Tuning a minibinder against a Vagococcus N-acetyltransferase

The target, an N-acetyltransferase from Vagococcus (possibly one domain of it): MTSTTINLRKITHNDHSFIKKLLTNPNLMMTGWGKIFTEDDVHLWINKILTGYQQDGFSYFLVSSAISEPIGIAGLISTTIQGQDYVEVAYIIDEPFQGKGIATIVVKQLITEAFTTYNLSELAIQCALHHTASQRVAQKCGARFAFNYERSQHDQLVPYHVYLIHPVKLKR

The starting binder, 65 residues long: MTPIERLRQLLADPNAILELFLFMVENGLFRDERAARRAAAQLTPDERRKFLEFKRDYQHVYDAS

Folding the sequences together gives this model.
């Protein structure tokens, strides 16, 4: 993709088929292993996203091309890490669109919206330790390593790095 | 109705899957394990078992991202 015009819009139930495609792809998902992700599970997930818009004003958005082709999902997600509340930047880019710098572009757009439109003062990015590409995206977006922790998933401890991002202070 | 009274009501209704799921989303019961433990401590043993089973069965849906 030589021109990288992307659009973010709120997810609706009309996006069910694309969301199902992403959430059932084991190459894209960090969690959900060994579980059947049913049509009802996709419905519940979309309702979680809609609740996020109501509670926070943000959640996952649909990422699409200039011609409205679905590319992935990305958003700002309220979360808790080791008992402390954060807003994290999260994204899933569908396989045909990976390796093209799209994740970095989307994350930078979300950071700008977070600090301007939503008036947030800090963002987090969580990266599984073995996911080098996600750590590189965080670094390219100006995030700084803050701490690590282990996350319990299906009776296994999975190590994560947490990066933090703060607004750039205005000079003069 | 208090949040714990609502949780008990939803746990008693086997058909209220979406409502219980959204209640747990809204009250941080999937995202915050400390909040989940505090809620579980206020439940009867039978209610606690239902709560933990529902959380176990749907945590992957919440976590999908």
């Amino acid at each position: 993709m030589t021109s990288t015009t992307i659009n973010l819009r709120k997810i609706t139930h009309n996006d069910h088929s694309f969301i199902k495609k992403l959430l059932t792809n084991p190459n894209l998902m960090m969690t959900g292993w060994g579980k059947i992700f049913t049509e009802d599970d996709v419905h519940l997930w979309i309702n979680k996203i809609l609740t996020g818009y109501q509670q926070d004003g943000f959640s996952y958005f649909l990422v699409s091309s200039a011609i409205s082709e679905p590319i992935g999902i990305a958003g700002l997600i309220s979360t808790t890490i080791q008992g402390q509340d954060y807003v994290e930047v999260a994204y899933i880019i569908d396989e045909p669109f990976q390796g093209k710098g799209i994740a970095t572009i989307v994350v930078k757009q979300l950071i700008t919206e977070a600090f301007t439109t939503y008036n947030l003062s800090e963002l987090a990015i969580q990266c599984a330790l073995h996911h080098t590409a996600s750590q590189r995206v965080a670094q390219k977006c100006g995030a700084r390593f803050a701490f690590n922790y282990e996350r319990s998933q299906h009776d296994q401890l999975v190590p994560y790095h947490v990066y933090l991002i703060h607004p750039v202070k205005l000079k003069r | 109705m208090t949040p714990i009274e609502r949780l008990r009501q939803l746990l008693a209704d086997p058909n209220a899957i979406l409502e219980l799921f959204l209640f747990m989303v809204e009250n941080g019961l999937f995202r915050d394990e400390r909040a989940a433990r505090r809620a579980a401590a206020q439940l009867t043993p039978d209610e606690r078992r239902k709560f933990l089973e529902f959380k176990r069965d749907y945590q992957h849906v919440y976590d999908a991202s």

The site centers on a target helix bearing L44, W45, N47, K48 and T51, which the binder meets with its second and fourth helices. The fourth helix also reaches a target loop at K35 and F37, while the loop after the binder's second helix lies against a target strand at T79 and T80. All structures and binding outcomes here are computed predictions, not assay results.

1. The change R34N, in the binder's third helix, leaves computed binding about the same. The arginine rests against G83 in a target loop, whereas the shorter asparagine finds no lasting partner. That contact seems to matter little, and the starting design stays in place.

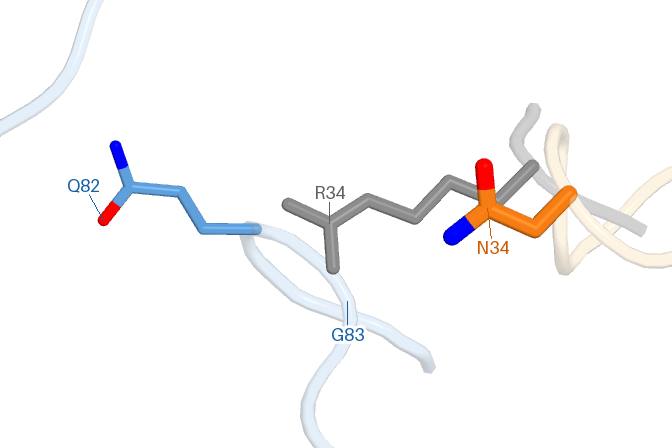
R34N near target Q82 and G83, with the old side chain in gray, the new one in orange and target residues in blue. Throughout, dashed lines are the polar contacts of just the one model drawn; some don't hold up in repeat predictions, and the text doesn't count them.

2. With R31L/D32S in the binder's loop, computed binding goes down. Leucine touches target T79 and T80 but cannot make the arginine's hydrogen bond to T80, and serine gives up the aspartate's contact with that threonine. Elsewhere, a backbone hydrogen bond from binder E26 to target Q55 disappears and one from binder S65 to target Y60 appears. A looser hold on the strand may be the cost, though neither change is tested alone.

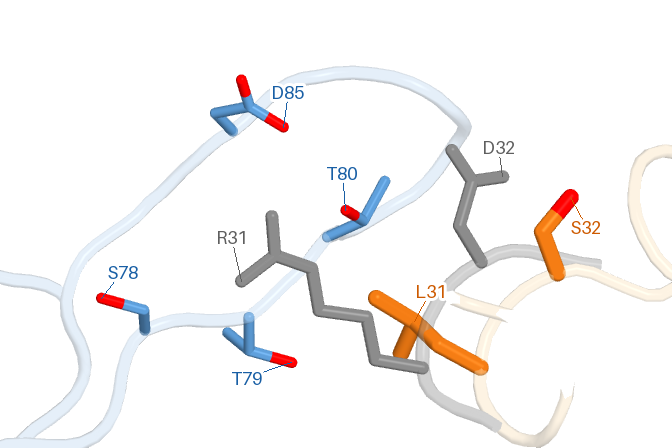
R31L/D32S beside target S78, T79, T80 and D85.

3. E26D/R31E is predicted to diminish binding. In the second helix, aspartate hydrogen-bonds to target Q55 but no longer lies against T51 and Q55 as the longer glutamate does. In the loop, the new glutamate keeps a hydrogen bond to target T80 and loses touch with T79, while binder D32 and R34 also lose contact. This suggests that hydrogen bonds alone do not replace a close fit.

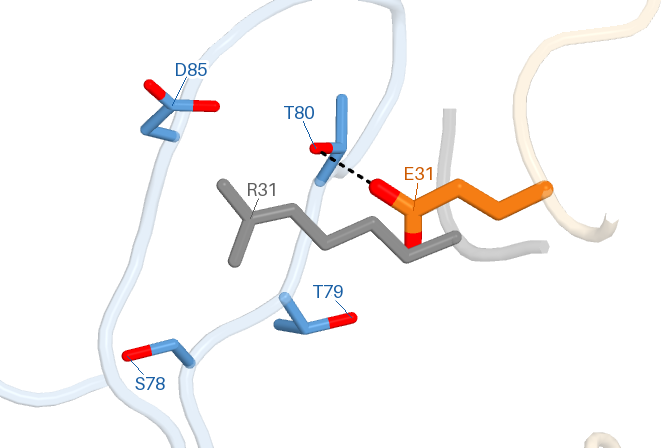
R31E with target S78, T79, T80 and D85.

4. F21L, in the second helix, sends computed binding sharply down. The phenylalanine sits against target L44 and K48, and with leucine the binder can no longer be placed reliably. Both residues are hydrophobic, so the likely difference is the broad ring, which can cover a leucine and the carbon stem of a lysine together.

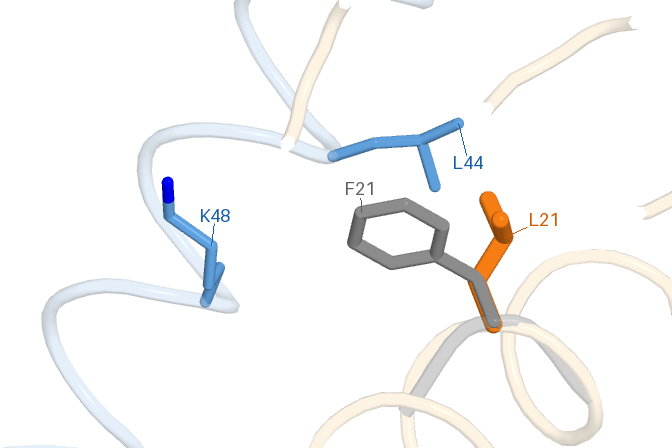
F21L, overlaid on the earlier design's pose, with target L44 and K48.

5. The fourth-helix pair H60R/Y62F is computed to be strongly unfavorable. Beforehand, the histidine touches target K35 and F37 and hydrogen-bonds to D41, while the tyrosine lies against target K48. The variant has no dependable bound structure. An arginine near the positive K35 could be responsible, as could the loss of the tyrosine hydroxyl.

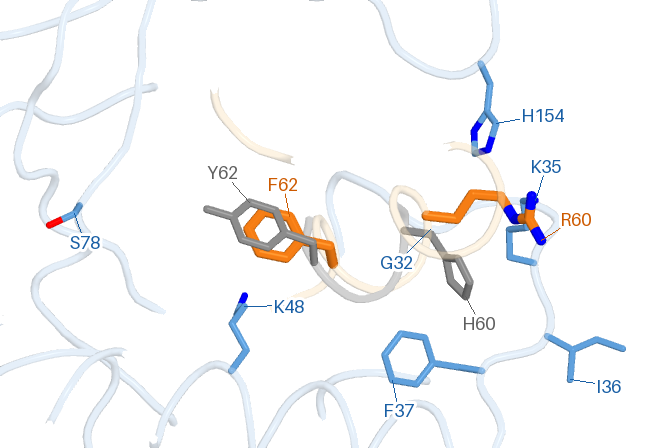
H60R/Y62F, overlaid on the earlier design's pose, among target residues including K35, F37 and K48.

6. D63L, at the end of the fourth helix, is predicted to diminish binding greatly. The aspartate hydrogen-bonds to target T31 through its backbone, which leucine could in principle do too, yet the variant settles into no clear position. The contacts do not explain so large a loss.

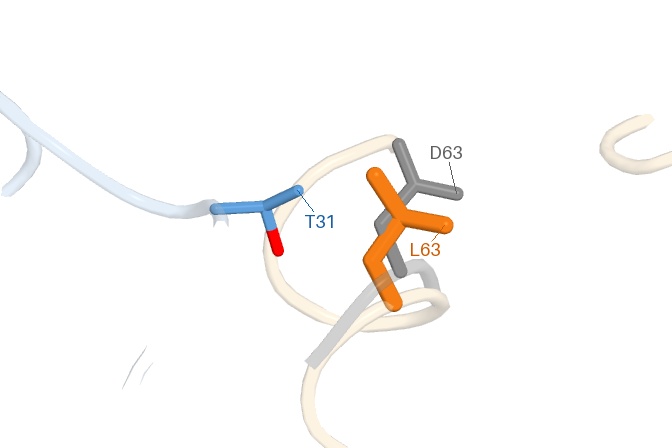
D63L, overlaid on the earlier design's pose, near target T31.

7. For R31H/V61I, computed binding goes down. Histidine stays against target T79 but lacks the hydrogen bond to T80. In the fourth helix, isoleucine meets the same target residues as valine: F37, D41, L44 and W45. The missing bond or crowding by the extra carbon could each account for the drop.

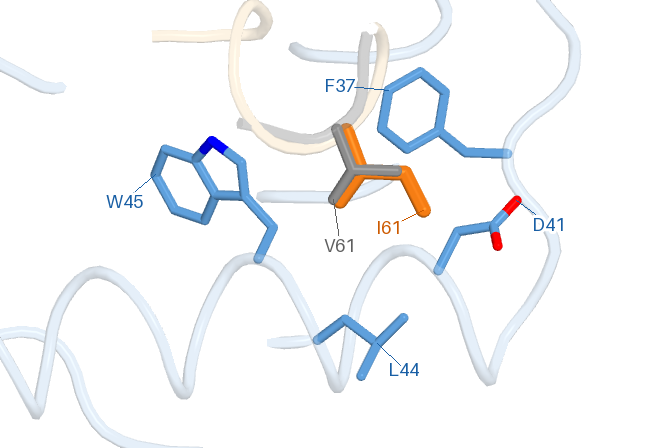
V61I with target F37, D41, L44 and W45.

8. L18F, in the second helix, is computed to be highly unfavorable. Leucine fits against target L44 and N47, and phenylalanine leaves the binder's placement uncertain. The ring is probably too bulky or too rigid for this gap between helices.

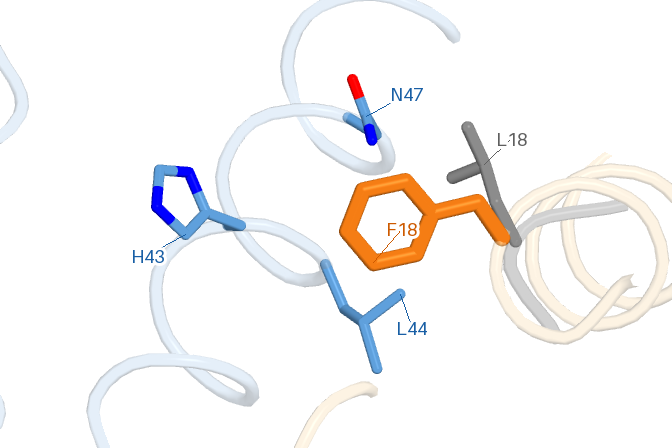
L18F beside target H43, L44 and N47.

9. H60F is predicted to boost binding. Phenylalanine keeps the histidine's contacts with target K35 and F37 and gives up the hydrogen bond to D41. A nonpolar ring plausibly suits the neighboring aromatic ring and lysine stem well enough to outweigh that bond. This variant becomes the best design so far.

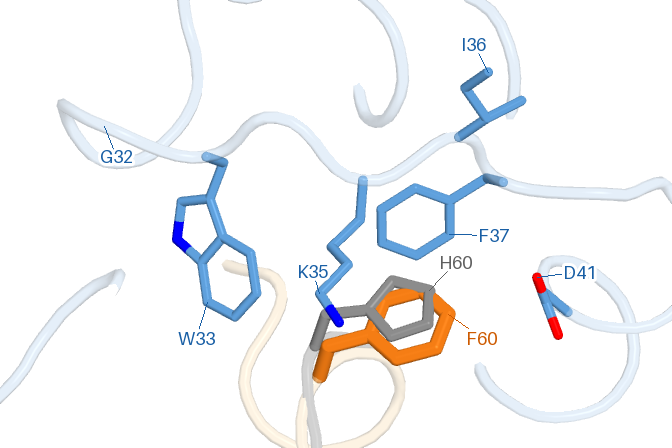
H60F among target residues including K35, F37 and D41.

10. With L7A/A36S, in the first and third helices, computed binding goes up. Neither position holds a contact with the target before or after. The backbone hydrogen bond from binder D63 to target T31, also seen in the starting design, reappears. A shift in how the binder's helices settle is possible, but the cause is unclear. Both changes are carried forward.

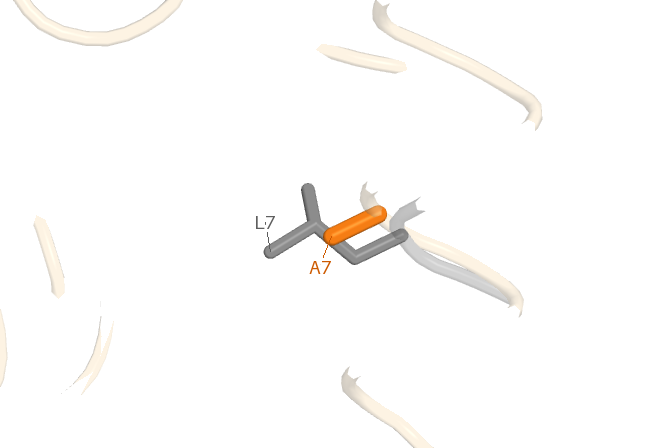
L7A, with no target residue close enough to draw.

11. M24I/F60H is predicted to diminish binding sharply. Binder position 24, in the second helix, stays off the target with either residue. Histidine recovers its hydrogen bond to target D41, while binder V25 loses contact with target T51. The result fits a preference for phenylalanine at 60, though M24I may add to the loss.

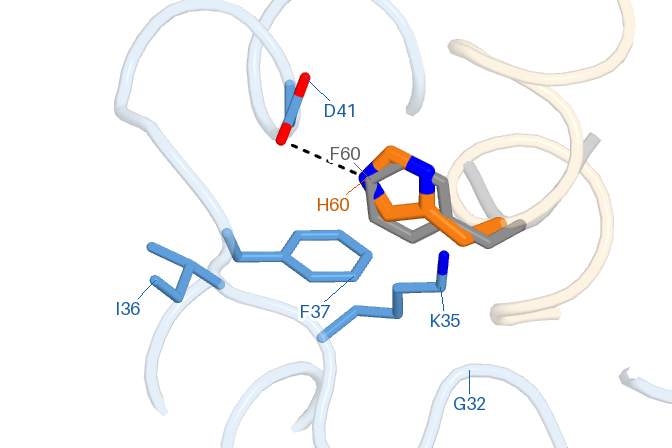
F60H with target residues including K35, F37 and D41.

12. Under A7L/F60H, computed binding goes far down. These reversions leave A36S as the only difference from the start. Leucine makes no lasting target contact, and histidine touches target W33, K35 and F37 and bonds to D41, while binder D32 moves off target T80. Restoring the histidine's hydrogen bond again fails to make up for what is lost.

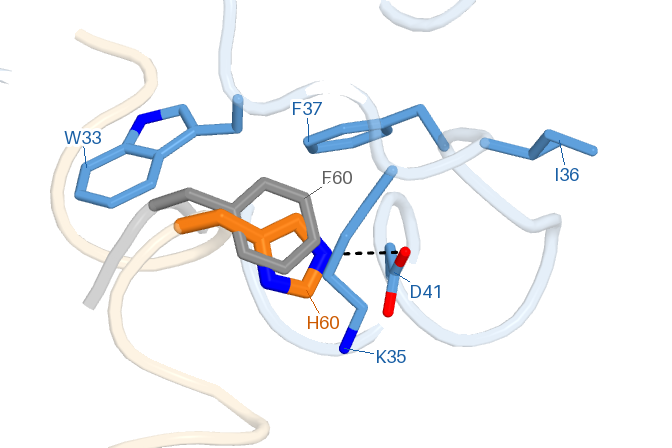
F60H with target W33, K35, I36, F37 and D41.

13. Y58F/F60W, both in the fourth helix, is computed to be unfavorable. Binder position 58 still touches target L44 without its hydroxyl, and tryptophan reaches target D41 as well as K35 and F37. Farther away, binder E26 and R31 ease off target Q55 and T80, respectively. The larger ring may nudge the binder out of place, but its effect cannot be separated from that of Y58F.

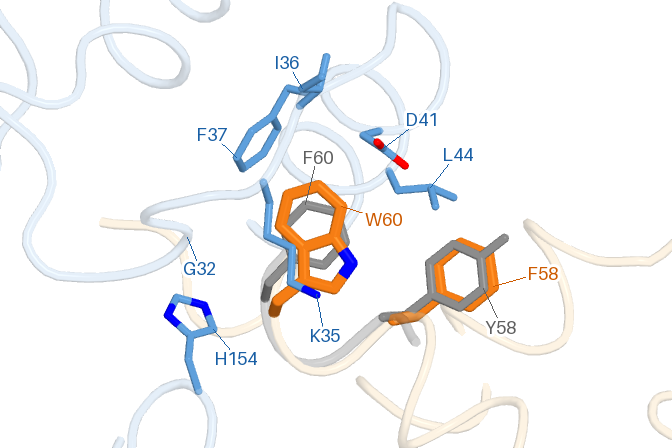
Y58F/F60W among target residues including K35, F37, D41 and L44.

14. E19P/F23V, in the second helix, is computed to be favorable. Neither position engages the target directly, but nearby binder I17 now meets target L44, while binder R31 loses a contact with target T80. Proline restricts the backbone and can suit the first turn of a helix, so one reading is that the pair adjusts how this helix faces the target. Both changes join the best design so far.

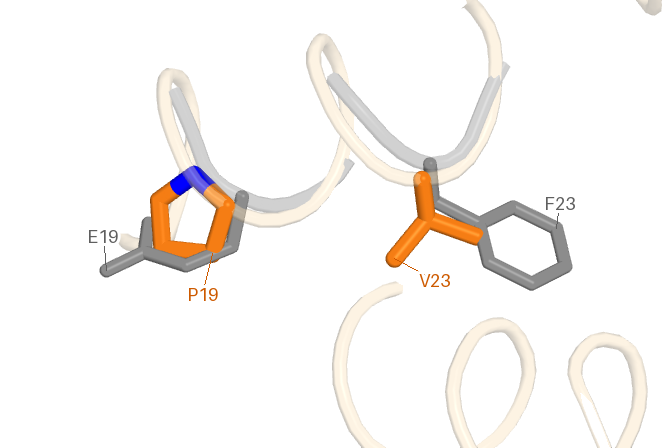
E19P/F23V, with no target residue near enough to show.

15. E26K/D32S leaves computed binding essentially level. Lysine keeps the backbone hydrogen bond to target Q55 and also lies along T51 and Q55. Serine removes a negative charge near target D85 but only grazes T80, and binder R34 lets go of target G83. Gains and losses may cancel, and neither change is kept.

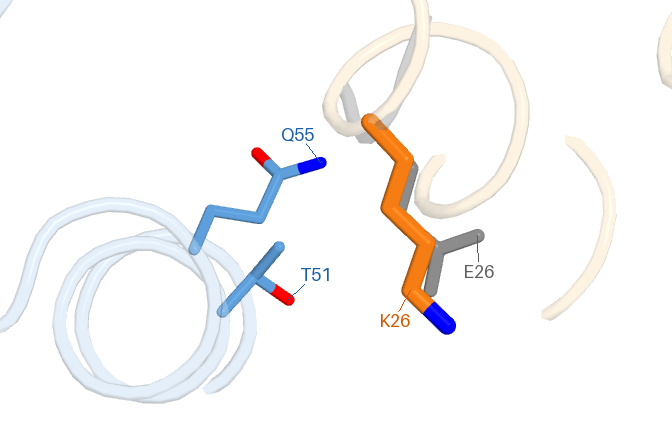
E26K beside target T51 and Q55.

16. With V25A/Y62V, computed binding goes steeply down. In the best design so far, binder V25 touches target K48 and T51, and binder Y62 both leans on K48 and bonds to it through the backbone. The variant yields no convincing bound arrangement. Shrinking both side chains probably strips away much of the surface around that lysine.

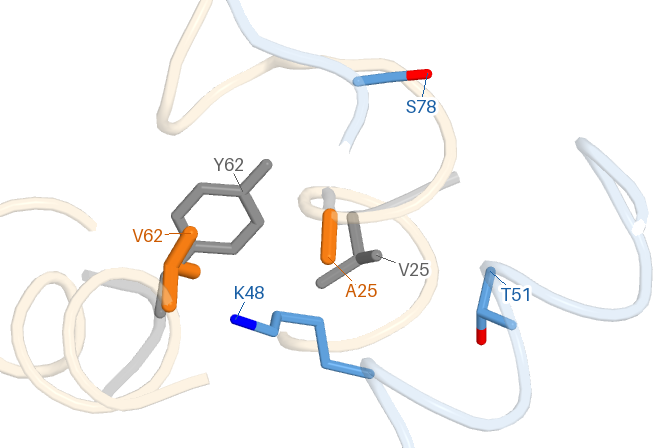
V25A/Y62V, overlaid on the earlier design's pose, with target K48, T51 and S78.

17. V25Y is predicted to diminish binding. Tyrosine reaches target K48 and T51 just as valine does, and new contacts appear, including a backbone hydrogen bond from binder V61 to K48. However, binder Y62 no longer rests against that lysine, suggesting that the new ring competes with it for space.

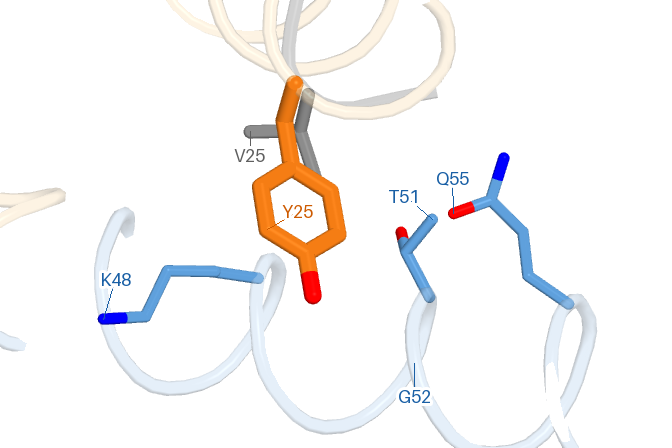
V25Y with target K48, T51, G52 and Q55.

18. F21M/E26Q is computed to be strongly unfavorable. It replaces the ring lying on target L44 and K48, along with the glutamate whose backbone bonds to target Q55, and no trustworthy placement emerges. Since F21L alone has a similar effect, losing the ring is the likelier cause, although E26Q may contribute.

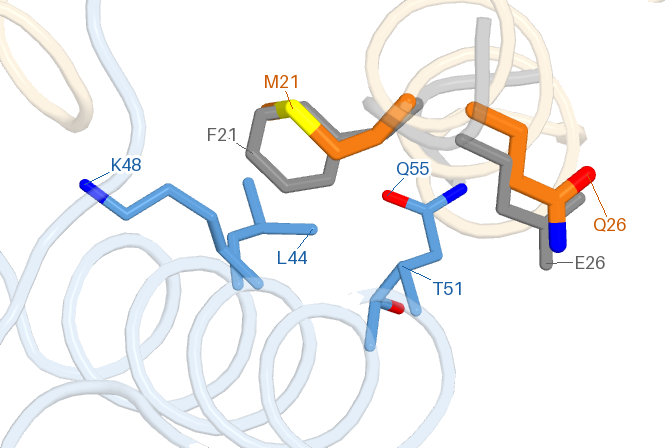
F21M/E26Q with target L44, K48, T51 and Q55.

The best design overall comes from variant 14 and carries L7A/E19P/F23V/A36S/H60F. Its computed binding is far better than that of the start, and its interface is predicted with confidence.

Its sequence: MTPIERARQLLADPNAILPLFLVMVENGLFRDERASRRAAAQLTPDERRKFLEFKRDYQFVYDAS

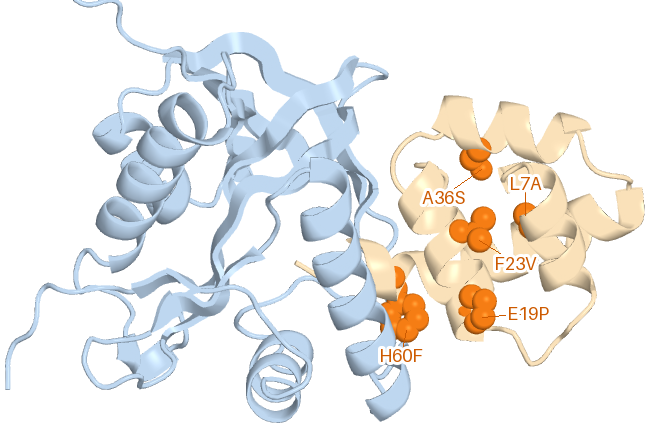
The whole final complex, with the target in pale blue, the binder in pale orange and side chains that differ from the start as orange spheres.

The predictions favor a closely fitted, largely nonpolar surface around target L44 and K48. On the binder's second helix, that means leucine at 18, a phenylalanine ring at 21 and a compact valine at 25. On the fourth, it means phenylalanine at 60 against target K35 and F37, even at the price of a hydrogen bond. Binder Y58, V61 and Y62 complete this surface, and R31 reaches the target strand, though these are only ever changed in pairs.

The predictions also favor keeping binder D63 and the pairs A7/S36 and P19/V23, whose benefits appear to be indirect. They argue against adding bulk at 18 or 25, removing the ring at 21, returning to histidine at 60, or shrinking the side chains that flank target K48.